The target is Lamin tail domain-containing protein, from bacteria.

Target sequence: MDGVGDVCAAAATPKVVIQELLYDGPGADADDVFTELMGPPGMSLTGWSLVGINGANGTLYHTVNLDGVVIPSDGILVLATSTANAGVAPYRDVAVDVDWQNGPDAVQLWDATGVMVDALQYGNAGSFNAGEGDYASTTPAGQSLSRDASGTDTDDNATDFTVGAPTPGTP

Starting binder: MKYIQRTLISEDGEVILATIAKKDLKNATVNLNGKPRDPSGIVAVPEAEYDEEKGTLVAYFPDDDKPRYFKEI

The predicted pose of the binder on its target:
Amino acid sequence: MDGVGDVCAAAATPKVVIQELLYDGPGADADDVFTELMGPPGMSLTGWSLVGINGANGTLYHTVNLDGVVIPSDGILVLATSTANAGVAPYRDVAVDVDWQNGPDAVQLWDATGVMVDALQYGNAGSFNAGEGDYASTTPAGQSLSRDASGTDTDDNATDFTVGAPTPGTP
Amino acid sequence: MKYIQRTLISEDGEVILATIAKKDLKNATVNLNGKPRDPSGIVAVPEAEYDEEKGTLVAYFPDDDKPRYFKEI
């Protein structure tokens, strides 16, 4: 009822994480892929970017601009392509090209001030590990990498991400 | 605070934005164009050495076997 002065939120720094990533679909990748972010409901991501870093040479291969994007009221933001199929499209909040390479590669989240907020290296380290700690596992086609439902981030991708069935829209 | 973020400058006057892993001060990602809202200059530098006391970064960039040196502005 009364949301005025919710000072309890001041005890924690707002955080946005890469919650779940599906980069290798069971058929045409563009139809099945998604990137799920988790963060404070209502937060504007204007000025933020997701970038793909090639694990072989450490250079940027893809940028997703998040201008105008707002984290939904449940704190779960699902990015998927405009061609997303019936398994993904009902959950898509924003249509953008999140068809990341199969790896070894990293996806990094950058805020509006030029600070890297989160990073996920998958497949293997490659020559240029641009994730956090040790790399997360390669996924079988049609499976995703997910943090636990709380979005636990220990700064180690190998610890924090588990391969499993995709859960777009659910942490 | 899992990262240290700095604006750094080379001896040649090139300004970069650097994000350095606080865990070991060696894994970094830099934005070579020095512009926080322009990610086109982003390069991963997993082989770096940041000295937090001196505010200096030694970095081995892709395609270059010689290190580059930067200091905090």

Every structure here, and every gain, loss or tie, is computed rather than measured.

Q: Is the target held more firmly with asparagine in place of the binder's Lys2, phenylalanine in place of Tyr3 and glutamate in place of Pro36?

A: No, less firmly, by prediction, and the variant has no reliable placement. The mutations remove Lys2's salt bridges to target Asp118, Glu132, Asp153 and Asp155, and Tyr3's hydrogen bond to Glu132. Losing a positive charge in that acidic patch is a plausible cause. The starting binder remains the reference, the best design so far.

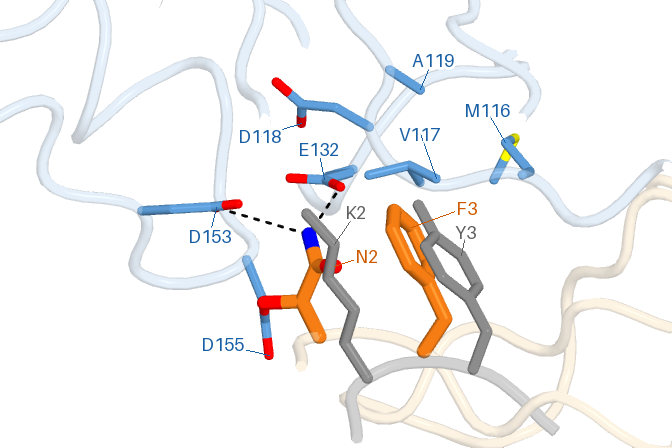
Asparagine and phenylalanine (orange) in place of binder Lys2 and Tyr3 (gray), with target Asp118, Glu132, Asp153 and Asp155 (blue). Only one of the repeated predictions is pictured each time, with dashes for its possible hydrogen bonds; the text follows the consensus of the predictions, so the two can differ.

Q: Does the interface suffer with valine in place of Ile42, proline in place of Val43 and serine in place of Pro46?

A: Yes, predicted binding suffers, and the docking is uncertain. Valine shortens a side chain that rests against target Trp110, while proline removes a backbone hydrogen-bond donor from the binder's fourth strand. Either could hurt, as could changing Pro46 beside target Phe128.

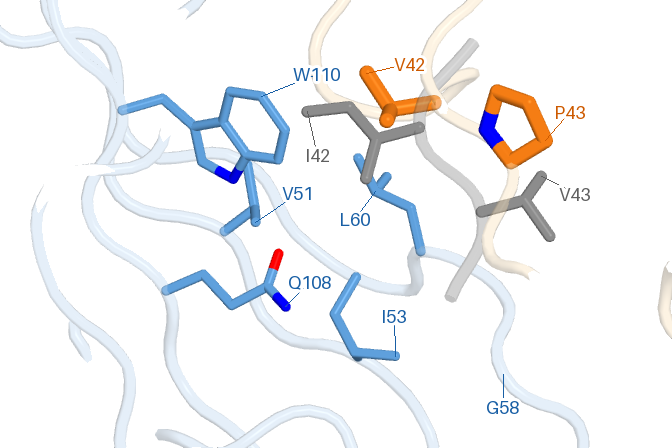
Valine and proline in place of Ile42 and Val43, overlaid on the earlier pose, with target Gly58 and Trp110.

Q: What follows for binding from methionine in place of Thr19, glutamine in place of Arg37 and serine in place of Pro39?

A: Predicted binding is about the same, so the reference stays. Met19 keeps the contact with target Met116 and adds Trp110 and Val115. Gln37 loses arginine's packing against target Gly47 and Ala112, and Ser39 trades target Ser49 for a hydrogen bond to Thr63. Gains and losses may cancel.

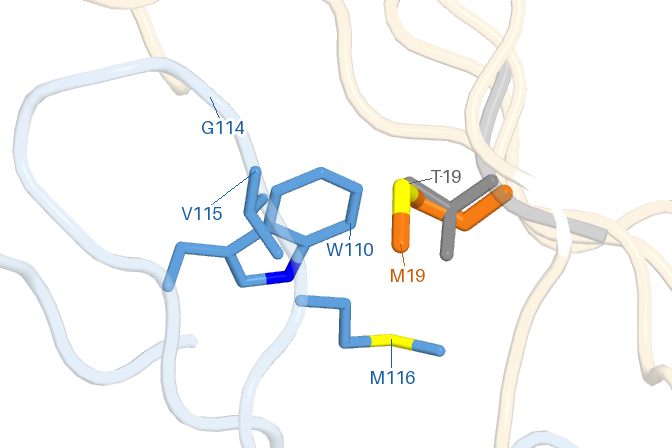
Methionine in place of Thr19, with target Trp110, Val115 and Met116.

Q: Might binding be poorer with phenylalanine in place of Val43, leucine in place of Pro46 and glutamine in place of Pro62?

A: Yes, poorer binding is expected, with no dependable model of the complex. Both prolines lie against target Phe128 in the reference, and Pro62 also meets target Asn57. Replacing them may loosen their loops, though this round isolates no mutation.

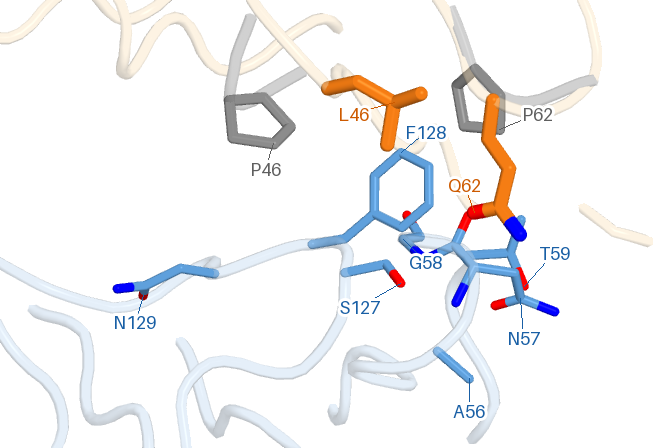
Glutamine and leucine in place of Pro62 and Pro46, overlaid on the earlier pose, with target Asn57 and Phe128.

Q: Does the grip tighten with glutamine in place of Thr29, isoleucine in place of Val43 and arginine in place of Glu47?

A: No, it is predicted to weaken, and the new contacts cannot be trusted. Thr29 hydrogen-bonds to target Gln108 and sits against Trp110, whereas the other two hardly engage the target. A longer side chain may fit poorly in threonine's spot.

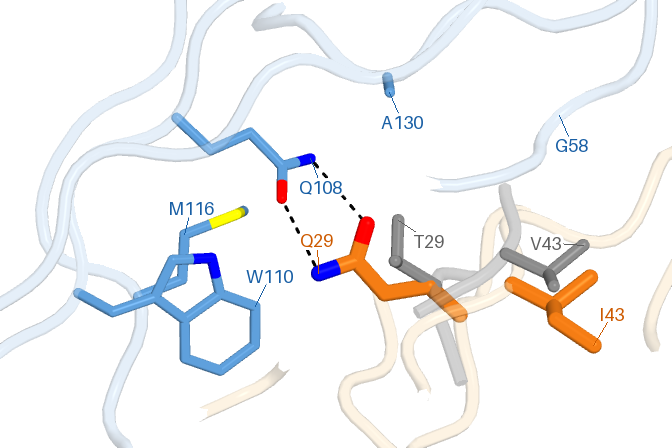
Glutamine and isoleucine in place of Thr29 and Val43, with target Gly58, Gln108 and Trp110.

Q: Is the interface damaged by arginine in place of Lys2, leucine in place of Ile42 and leucine in place of Pro46?

A: Yes, modelled binding declines, and no clear arrangement emerges. Arginine keeps the charge and Leu42 stays hydrophobic, so shape may matter at the target's acidic patch or Trp110. The lost proline could equally be responsible.

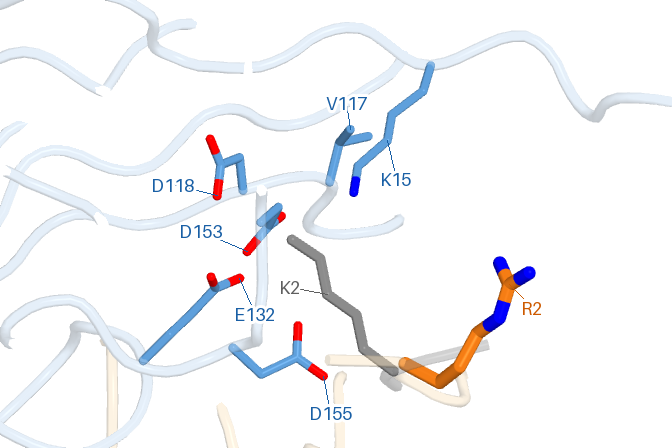
Arginine in place of Lys2, overlaid on the earlier pose, with target Asp118, Glu132, Asp153 and Asp155.

Q: How does binding respond to glutamate in place of Pro36 and lysine in place of Arg37?

A: Predicted binding is reduced. In the reference, Pro36 touches target Thr113, and Arg37 lies along target Gly47 and Ala112. The loop may depend on proline's stiffness, but without a credible bound structure the cause stays open.

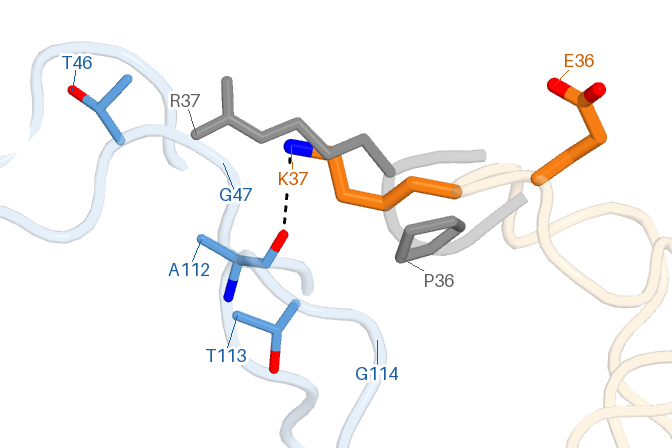
Glutamate and lysine in place of Pro36 and Arg37, with target Gly47, Ala112 and Thr113.

Q: Should we expect poorer binding with tyrosine in place of Lys2 and lysine in place of Pro39?

A: Yes, poorer binding is expected, and the binder's position is unresolved. Tyrosine cannot form Lys2's salt bridges, and the new lysine replaces a proline beside target Ser49, away from those acids. All three variants lacking Lys2 fare worse, though each carries other mutations.

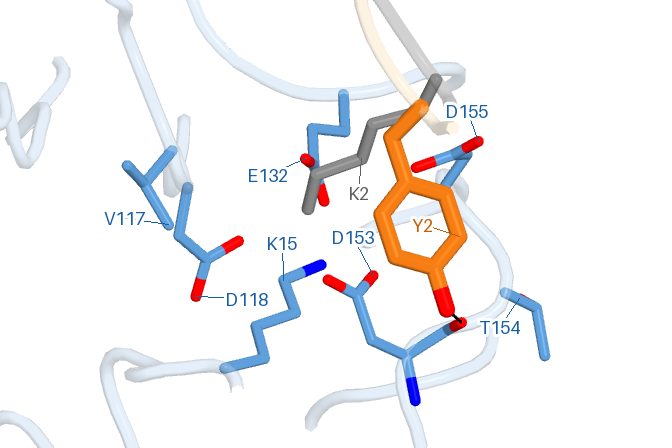
Tyrosine in place of Lys2, with target Asp118, Glu132, Asp153 and Asp155.

Q: Is the target bound more firmly with phenylalanine in place of Ala21 and isoleucine in place of Pro39?

A: Yes, more firmly, by prediction, and this becomes the reference. Ala21 has no lasting contact, but Phe21 reaches target Glu132 and Asp155. Position 39 moves from target Ser49 to Val51 and Trp110, suitable partners for a hydrophobic side chain. Binder Gln5 gains a hydrogen bond to the target's Gly114 backbone, while Pro36 loses its packing against target Thr113. Either mutation may help by burying more surface.

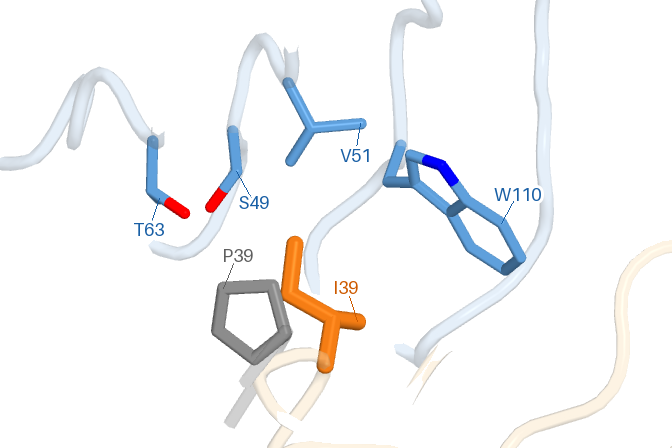
Isoleucine in place of Pro39, with target Ser49, Val51 and Trp110.

Q: Does lysine in place of Pro46 harm the interface?

A: No, predicted binding improves greatly, and the mutation joins the reference. Lys46 keeps proline's contact with target Phe128 and adds Ser127, although binder Gln5 and Ile39 lose target Val115 and Val51, respectively. No salt bridge appears, so lysine's reach or a freer backbone may be what helps. One added contact only partly explains so large a gain.

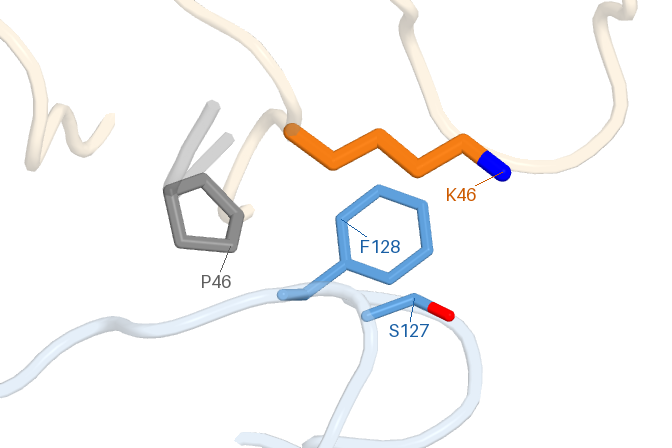
Lysine in place of Pro46, the old binder overlaid on the new pose, with target Ser127 and Phe128.

Q: What is the effect of tyrosine in place of Leu17, glutamine in place of Asn27 and lysine in place of Arg37?

A: Predicted binding is enhanced, and all three carry forward. Asn27 hydrogen-bonds to the target's Gly131 backbone; the longer glutamine keeps that bond and adds others to target Asn129 and the Gly133 backbone. Lys37 settles against target Thr113, which arginine only grazes, and position 17 has no stable contact either way. Binder Gln5 regains target Val115, while Ile42 loses target Val51. Gln27 is a plausible contributor, but is not tested alone.

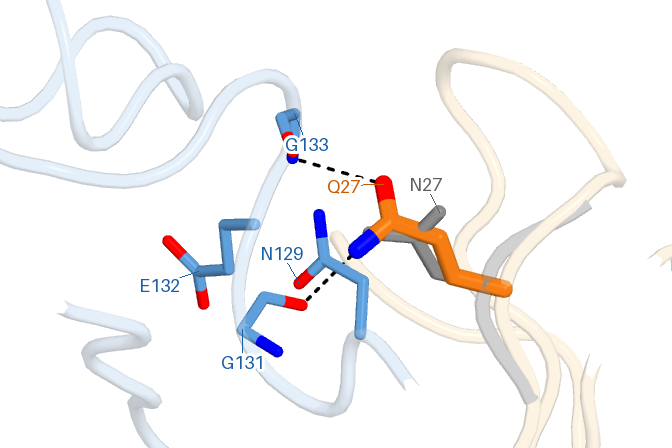
Glutamine in place of Asn27, with target Asn129, Gly131 and Gly133.

Q: Might binding weaken with lysine in place of Gln27 and proline in place of Ile39?

A: Yes, weaker binding is expected. Lys27 keeps the backbone bonds but merely touches target Asn129, and Pro39 retreats from target Trp110 to Ser49. Binder Thr29 loses target Met116, and Ile42 loses target Ile53 and Leu60. A new salt bridge from binder Lys23 to target Asp155 apparently cannot compensate.

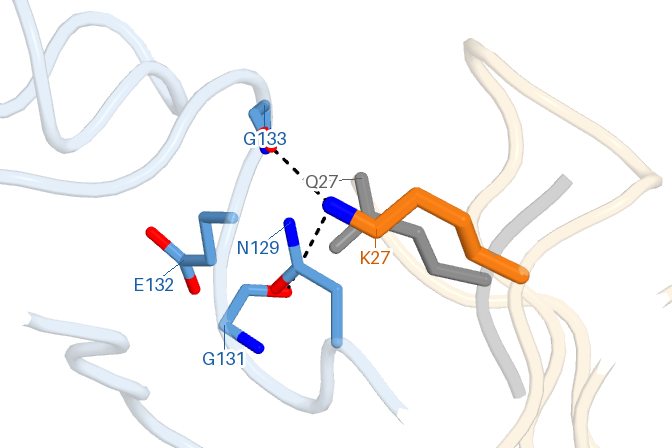
Lysine in place of Gln27, with target Asn129, Gly131 and Gly133.

Q: Does leucine in place of Val45 give a firmer hold?

A: No, the predicted hold is far weaker. Both side chains only brush target Phe128, yet binder Lys46 loses target Ser127 and Pro62 loses target Gly58. Position 45's own contacts do not explain the drop; the small, beta-branched valine may shape the loop for its neighbours.

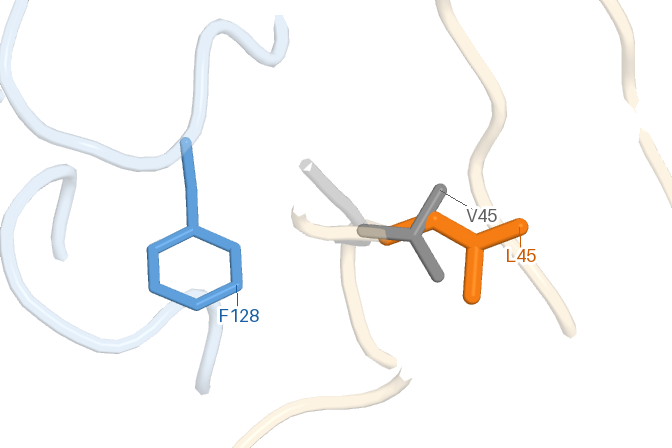
Leucine in place of Val45, with target Phe128.

Q: Do tryptophan in place of Ile42 and phenylalanine in place of Lys46 damage the interface?

A: Yes, computed binding suffers badly, with no convincing docked structure. Ile42 nestles among target Ile53, Leu60 and Trp110, where tryptophan may be too bulky. This round also gives up the beneficial lysine, so the blame cannot be divided.

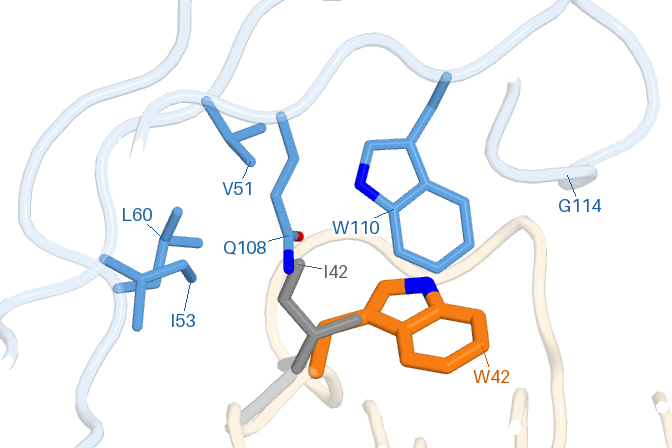
Tryptophan in place of Ile42, overlaid on the earlier pose, with target Ile53, Leu60 and Trp110.

Q: What happens to binding with phenylalanine in place of both Tyr3 and Val45?

A: Predicted binding is greatly reduced. Phe3 still lies against target Met116 and Glu132 but lacks the hydroxyl that bonds to Glu132. Phe45 only skims target Phe128, and Lys46 again loses target Ser127. The resemblance to Leu45 suggests that position 45 could account for much of the loss.

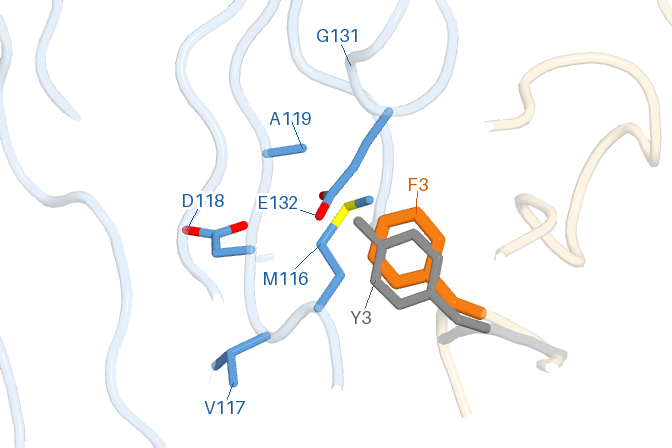
Phenylalanine in place of Tyr3, with target Met116 and Glu132.

Q: Might the binder do worse with serine in place of Thr19, valine in place of Pro36 and phenylalanine in place of Val45?

A: Yes, far poorer binding is expected. Ser19 gains a hydrogen bond to the target's Met116 backbone but loses Trp110, Val36 leans on target Thr113, and Phe45 scarcely meets target Phe128. Binder Gln5 and Gln27 lose their bonds to target Gly114 and Asn129, and Thr29 loses target Met116. Enlarging Val45 is again a suspect.

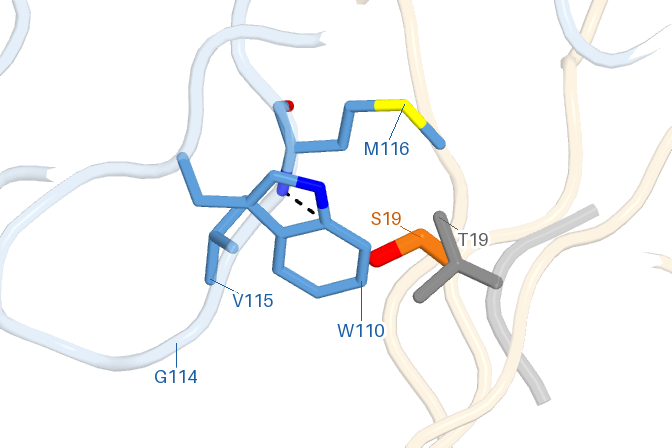
Serine in place of Thr19, with target Trp110 and Met116.

The best design comes from round eleven and is predicted to bind far better than the start. Its new residues are Tyr17, Phe21, Gln27, Lys37, Ile39 and Lys46.

Final binder: MKYIQRTLISEDGEVIYATIFKKDLKQATVNLNGKPKDISGIVAVKEAEYDEEKGTLVAYFPDDDKPRYFKEI

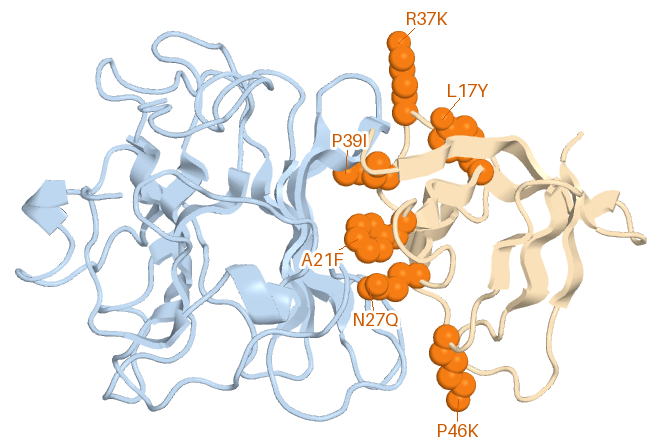
The final complex, with the target pale blue, the binder pale orange and side chains that differ from the start as orange spheres.

The predictions favor a binder that meets the target's acidic patch of Asp118, Glu132, Asp153 and Asp155 with lysine at position 2, supported by aromatic Tyr3 and Phe21. Around target Trp110 and Met116 they favor moderately sized, branched side chains: isoleucine at 39 and 42, and threonine at 19 and 29, although methionine at 19 appears tolerable.

Along the target loop from Ser127 to Gly133, they favor a hydrogen-bonding glutamine at 27, proline at 62 and a long lysine at 46, the only gain traced to a single mutation. The binder's fourth strand also keeps a backbone hydrogen bond from Ala44 to target Gly58.

The clearest thing to avoid is enlarging Val45, even though it hardly contacts the target. Replacing Lys2, resizing Ile42 and putting proline in the fourth strand also look unfavorable, though that evidence comes only from combined mutations.